# Nanobody substitutions against a Porticoccus Ig-like domain

The target is a bacterial Ig-like domain-containing protein from Porticoccus sp.

Target sequence: MTASAGTTTTTIDKRSGTLNNLQVWEKITVFSIISGDTTGAATVLLNGIIQKIIVKITDFTTGDGSVDVSLTDNGDNTIFSVTNLADPATHVFSVSESIASEVNIILGFTDPTAAETVTVTLRGI

Starting nanobody, numbered sequentially along the chain: QVQLQESGGGLVQSGGSLRLSCAASRNDIKFPNMGWYRQAPGNQRELVASIIFSGGTNYVDSVKGRFTISRDIAENTVYLQMNSLNPEDTAVYYCKGSSVRRGIINDYWGKGTQVTVSS

Folding the sequences together gives this model.
């Protein structure tokens, strides 16, 4: 049994700022998860300050349906970690993490019985 | 390099209990998911139970209520308490840990431990 998750990354640079308005960017990573997957991984290139982390989880039909999400920097330092996220739900977290390198997104979840999606949106300046 | 080491297998009579342990050789590698898999002769390896870092668990239907997976995060060890064993549980049991480094998932497997349930 293969236990891995596929990912699709969309980078959105939607806004420009003026002196009175900060420029805001958004990076969206979609994890397409199939039965038998246990772990998700993606790398996102970032220069800026992460201010919001948004985790959207579809309906995992497996038992408890728990999802753990963490972010690490290029030195393997944990910069964000949340555990036991409920599904289906959208979770919003406010942070202040300065990043000038790759950010690794790490998902831990139990074996889903059907195709599911976890979307991790990083928003900042 | 991390290695997973299973222990606790053996021969047991039907209705009996065994407790499997699997220790990682290093405590500094995090596993978002760890689990137990089993393989009977002539069959494909199948999931028995898995546990995520936060403690969420999943079990195959045939072992629900009889088996309990748990982990000790500080010792980087996963356990499988097997109660009410029956002959259909006879298999080689493998420990698996999945880790992530720089966006790459690395799966680690133990060598396996034999569990034999006699009638």
């Amino acid at each position: 049994m293969t236990a891995s998750a596929g990912t699709t990354t969309t980078t959105i640079d939607k806004r420009s700022g003026t002196l009175n308005n900060l420029q805001v960017w958004e990076k969206i990573t979609v994890f397409s998860i199939i039965s038998g997957d246990t772990t998700g991984a993606a790398t996102v290139l970032l220069n800026g300050i992460i201010q919001k982390i948004i985790v959207k989880i579809t309906d995992f039909t497996t038992g408890d349906g728990s999802v753990d999400v963490s972010l690490t920097d290029n030195g393997d330092n944990t910069i964000f970690s949340v555990t036991n996220l409920a599904d289906p739900a959208t979770h919003v977290f406010s942070v202040s993490e300065s990043i000038a390198s790759e950010v690794n997104i790490i998902l831990g979840f139990t074996d889903p019985t059907a195709a599911e999606t976890v979307t991790v949106t990083l928003r900042g300046i | 390099q991390v290695q997973l080491q299973e222990s606790g297998g053996g021969l047991v009579q039907s209705g009996g209990s065994l407790r499997l342990s699997c220790a990682a050789s290093r405590n500094d590698i995090k596993f978002p998911n760890m689990g137990w898999y089993r393989q009977a002769p002539g069959n494909q390896r199948e999931l028995v139970a898995s546990i995520i870092f936060s403690g969420g668990t999943n079990y195959v239907d045939s072992v629900k209520g009889r088996f309990t997976i748990s982990r000790d995060i500080a010792e980087n060890t996963v356990y499988l308490q097997m109660n009410s064993l029956n002959p259909e549980d006879t298999a080689v049991y493998y420990c698996k840990g999945s880790s992530v480094r720089r966006g790459i998932i690395n799966d680690y497997w133990g060598k396996g431990t034999q569990v034999t349930v006699s009638s």

All structures and binding outcomes here were computed, not measured.

## Proline 32 to glycine

This CDR1 substitution was predicted to be strongly affinity-reducing, and the starting design was kept. Pro32 had rested against the target's Thr39 and Ile106, whereas the glycine variant could not be placed reliably. Losing the ring probably removed both a nonpolar contact and a restraint on the loop.

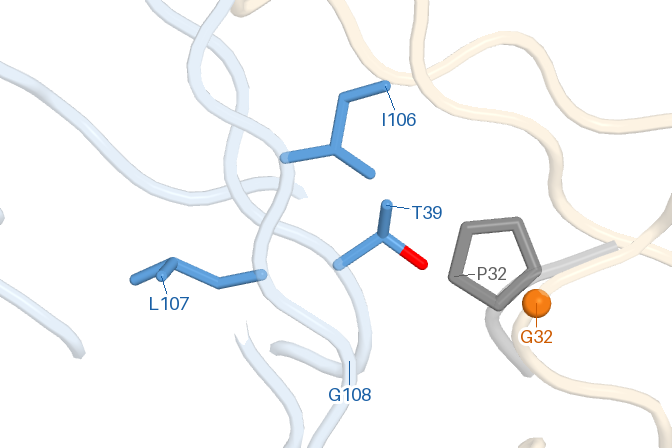
Proline 32 (gray) to glycine (orange), overlaid on the earlier pose, with the target's Thr39, Ile106, Leu107 and Gly108 in blue. In every panel, a dashed line is a polar contact in that particular model; the description keeps to bonds found in a majority of the models.

## Serine 98 to lysine

With lysine at this CDR3 position, predicted affinity fell sharply, and the substitution was dropped. Ser98 had only grazed the target's Thr38 and Thr39, yet the variant had no dependable binding mode. A long, charged side chain may not have fitted there.

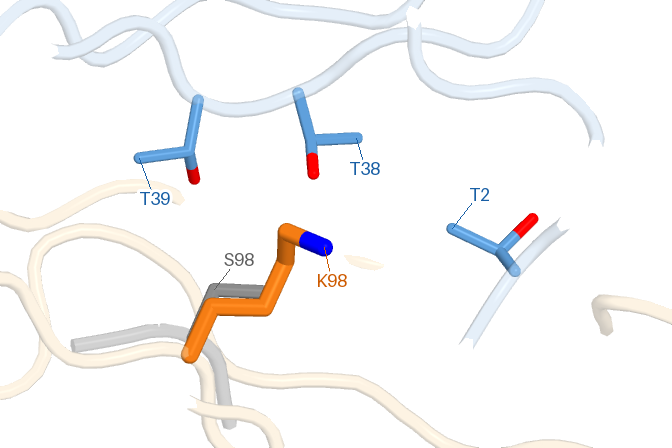
Serine 98 to lysine, with the target's Thr2, Thr38 and Thr39.

## Arginine 102 to lysine

This CDR3 substitution appeared to have little effect on modelled binding and was not adopted. Arg102 had hydrogen-bonded to both the backbone and side chain of the target's Asn74. Lysine retained the positive charge and the backbone bond, which apparently sufficed.

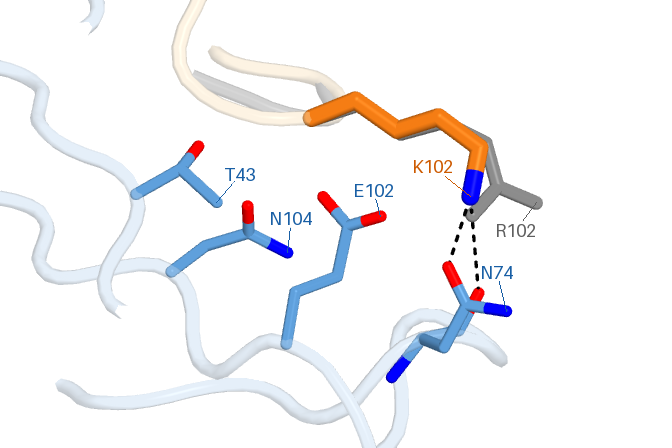
Arginine 102 to lysine, with the target's Thr43, Asn74, Glu102 and Asn104.

## Asparagine 33 to alanine

Alanine at this CDR1 position greatly weakened predicted binding, so asparagine stayed. Asn33 had lain against the target's Thr38 and hydrogen-bonded to the backbone of Phe109. A methyl group cannot form that bond, though the variant's pose was too uncertain to establish the cause.

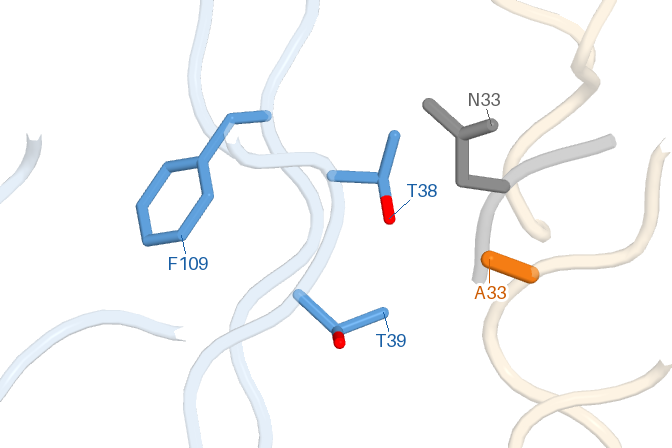
Asparagine 33 to alanine, with the target's Thr38, Thr39 and Phe109.

## Serine 54 to glycine

Compared with the starting design, this CDR2 substitution was predicted to enhance affinity, and it was carried forward. Ser54 had touched the target's Thr83 and bonded to Asp68 through both side chain and backbone. Gly54 kept the backbone hydrogen bond and added another to the target's Asn84, perhaps because the loop could settle closer. Elsewhere, the binder's Ser98 gained a hydrogen bond to Thr38, while its Arg102 lost one to Asn74.

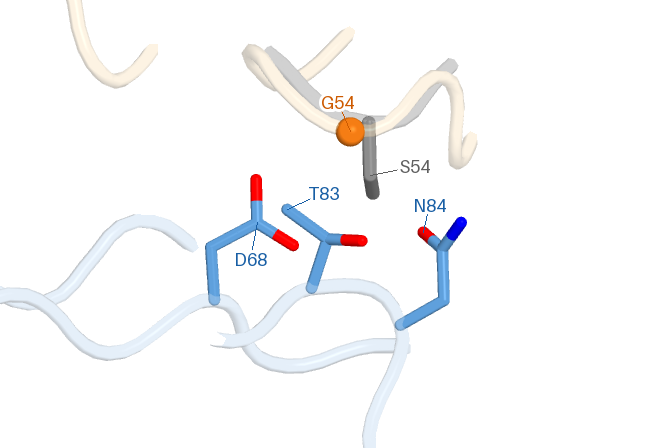
Serine 54 to glycine, with the target's Asp68, Thr83 and Asn84.

## Serine 98 to tyrosine

The tyrosine variant was expected to bind far more weakly than the best design so far and was set aside. It replaced the CDR3 hydroxyl now bonded to the target's Thr38 with a bulky ring, and no reliable complex emerged. As with lysine, crowding was a plausible cause.

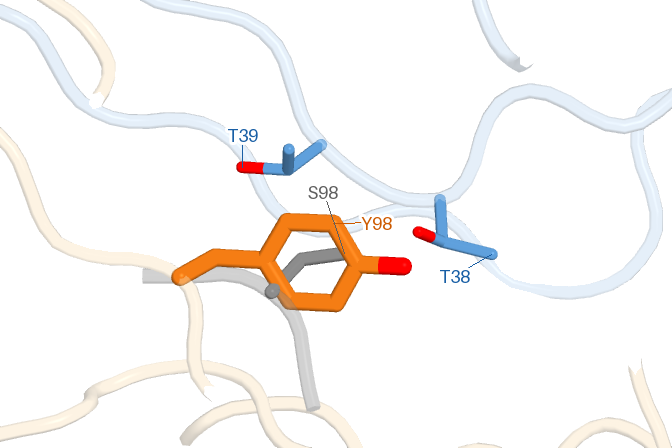
Serine 98 to tyrosine, with the target's Thr38 and Thr39.

## Serine 50 to histidine

This CDR2 substitution was predicted to be roughly affinity-neutral and was not kept. Ser50 had scarcely reached the target's Asp111, whereas histidine bonded to that residue's backbone and pressed against Thr38 and Thr110. The binder's Asn33 also gained a bond to the Thr38 backbone. However, its Leu47, Asn58 and Ser98 lost their respective contacts with Asp111, Thr110 and Thr38, so gains and losses seemed to cancel.

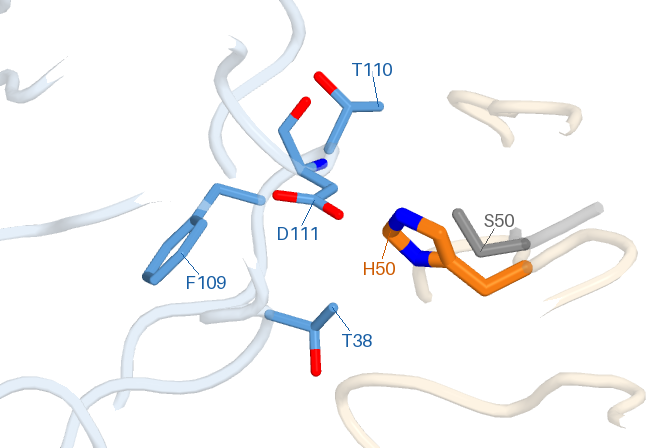
Serine 50 to histidine, with the target's Thr38, Phe109, Thr110 and Asp111.

## Glycine 103 to threonine

For this CDR3 variant, computed affinity fell, and glycine was retained. Gly103 had skimmed the target's Ala41, Ala42, Thr43 and Asn104. Threonine sat more firmly against Ala42 and Thr43, and the binder's Gly56 gained a backbone bond to Asn84. But its Pro32 lost contact with Ile106 and its Val100 with Ala41, suggesting that the added bulk disturbed more valuable nonpolar packing.

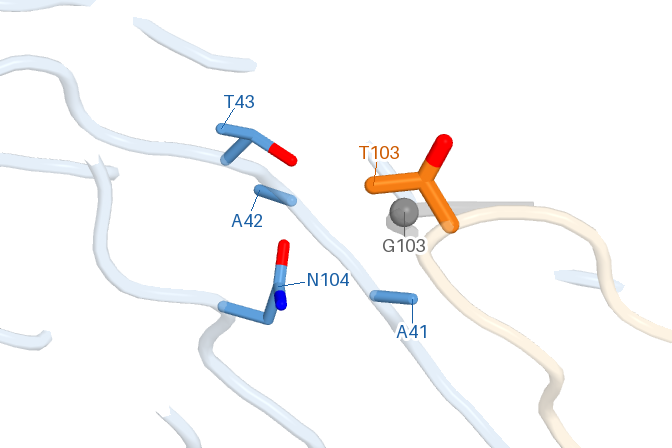
Glycine 103 to threonine, with the target's Ala41, Ala42, Thr43 and Asn104.

## Asparagine 33 to glycine

This CDR1 substitution appeared to leave modelled binding about level and was not adopted. Glycine gave up the bond to the target's Phe109 and only brushed Thr38 and Thr39. The binder's Ser98 traded its Thr38 bond for contact with Thr39, and its Asn58 reached Asp111. The Phe109 bond was therefore dispensable in the model, and the contacts did not explain why alanine had fared so much worse.

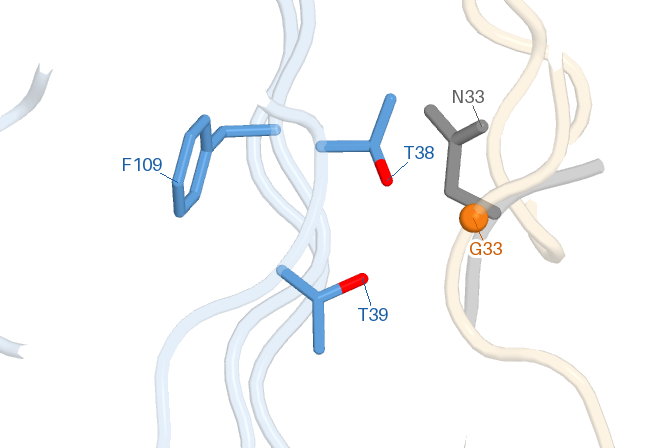
Asparagine 33 to glycine, with the target's Thr38, Thr39 and Phe109.

## Serine 98 to glycine

Removing this CDR3 side chain weakened predicted binding, so serine stayed. The hydrogen bond to the target's Thr38 disappeared, leaving only a faint contact with Thr39. Taken with the larger losses for lysine and tyrosine, this suggested that the site suited a small polar group.

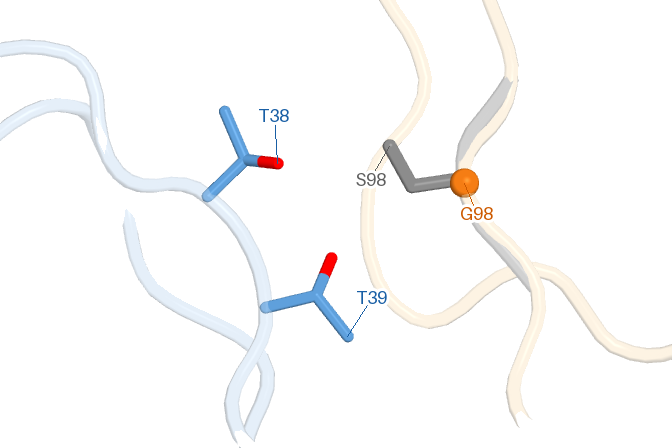
Serine 98 to glycine, with the target's Thr38 and Thr39.

## Glycine 54 to leucine

Relative to the best design so far, leucine in this CDR2 position was predicted to reduce affinity severely and was rejected. Gly54 had made backbone bonds to the target's Asp68 and Asn84, while the variant found no convincing placement. The order of glycine, then serine, then leucine suggested that side-chain bulk obstructed the backbone's approach.

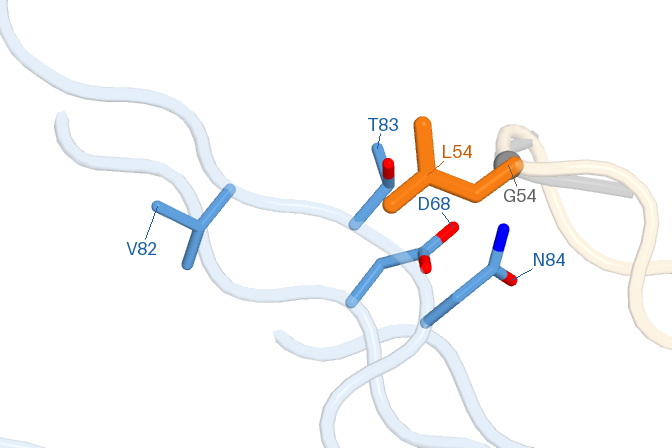
Glycine 54 to leucine, overlaid on the earlier pose, with the target's Asp68, Val82, Thr83 and Asn84.

## Isoleucine 52 to phenylalanine

This CDR2 variant was expected to bind much more weakly and was discarded. Ile52 had nestled among the target's Ser66, Asp68, Gly108, Phe109 and Thr110. With phenylalanine, the binding mode became uncertain. Both residues are hydrophobic, so the ring's size and shape were the likelier problem.

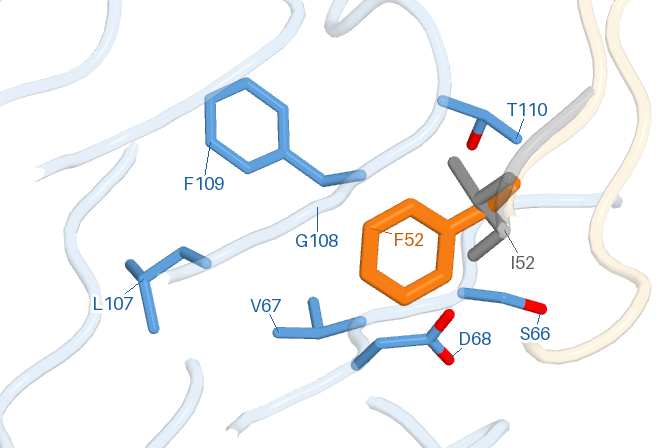
Isoleucine 52 to phenylalanine, overlaid on the earlier pose, with the target's Ser66, Val67, Asp68 and Leu107 through Thr110.

## Asparagine 33 to aspartate

Aspartate in this CDR1 position was predicted to be strongly affinity-reducing and was not kept. No trustworthy pose was found. It resembles asparagine in shape but cannot donate a side-chain hydrogen bond to the target's Phe109 backbone. Since glycine had managed without that bond, burying a negative charge may have been the greater cost.

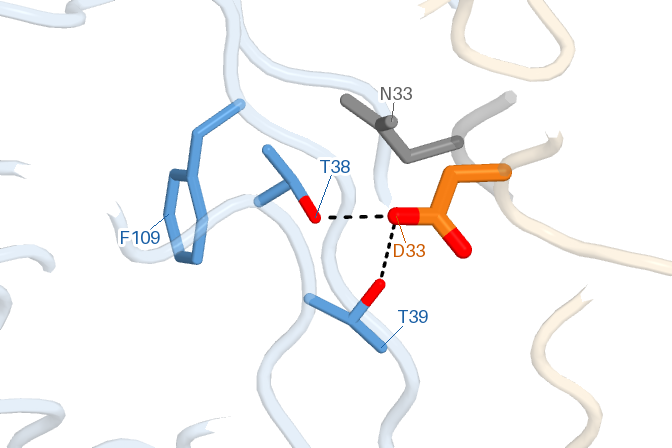
Asparagine 33 to aspartate, with the target's Thr38, Thr39 and Phe109.

## Asparagine 33 to threonine

For this CDR1 variant, predicted affinity fell, and asparagine again stayed. Threonine kept contact with the target's Thr38 and exchanged the Phe109 bond for bonds to Thr39 and the Thr38 backbone. The binder's Arg102 and Gly103 gained bonds to Asn74 and Asn104 respectively, while its Ser98 lost the one to Thr38. The added hydrogen bonds brought no net benefit, and the contacts offered no clear reason.

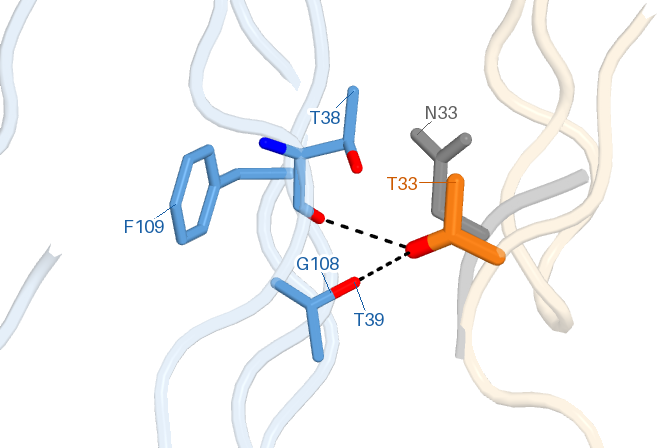
Asparagine 33 to threonine, with the target's Thr38, Thr39, Gly108 and Phe109.

## Threonine 57 to histidine

This CDR2 substitution appeared to improve modelled binding and was carried forward. Both residues made only glancing contact with the target's Asp64 and Thr110. The gains lay elsewhere: the binder's Gly56 formed a backbone bond to Asn84, and its Arg102 bonded to the backbone and side chain of Asn74. Histidine may have acted indirectly by shifting how the loops sat.

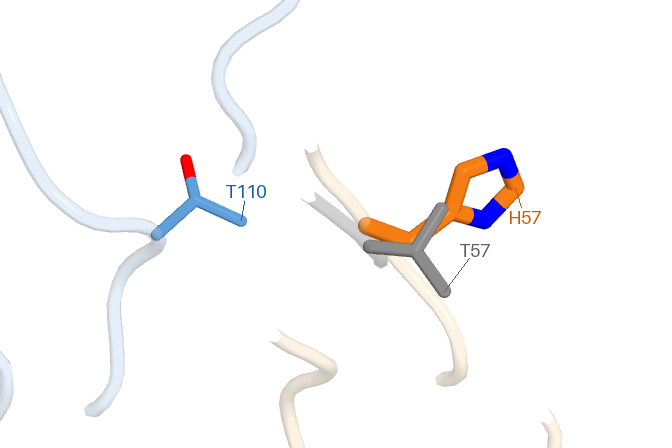
Threonine 57 to histidine, with the target's Thr110.

## The resulting design

The best design overall combined serine 54 to glycine with threonine 57 to histidine. It was predicted to bind far better than the starting nanobody, although its modelled interface was only moderately certain.

Final sequence: QVQLQESGGGLVQSGGSLRLSCAASRNDIKFPNMGWYRQAPGNQRELVASIIFGGGHNYVDSVKGRFTISRDIAENTVYLQMNSLNPEDTAVYYCKGSSVRRGIINDYWGKGTQVTVSS

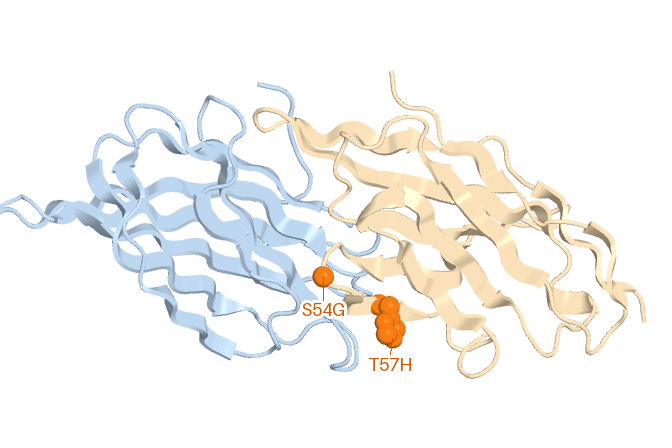
The final complex, with the target in pale blue, the binder in pale orange and the changed side chains as orange spheres.

## What the target wants from a binder

The predictions favored a close-fitting CDR2, with the backbone of binder residues 53, 54 and 56 hydrogen-bonding to the target's Asp68 and Asn84. Glycine did best at 54, isoleucine outperformed an aromatic ring at 52, and histidine was preferred to threonine at 57.

On the target's Thr39, Ala41 and Ile106, they favored preserving the nonpolar contacts of the binder's Pro32, Val100 and Ile105, with glycine at 103. Near the target's Thr38, the binder did best with a small hydroxyl at 98 and asparagine or glycine at 33. Arginine or lysine at binder position 102 suited the target's Asn74. The binder's Arg101 formed a salt bridge with Asp76, but like Val100 and Ile105 it was never varied.

The predictions disfavored bulk at binder positions 52, 54, 98 and 103, glycine at 32 or 98, and alanine, aspartate or threonine at 33. New contacts tended not to help when they displaced existing ones.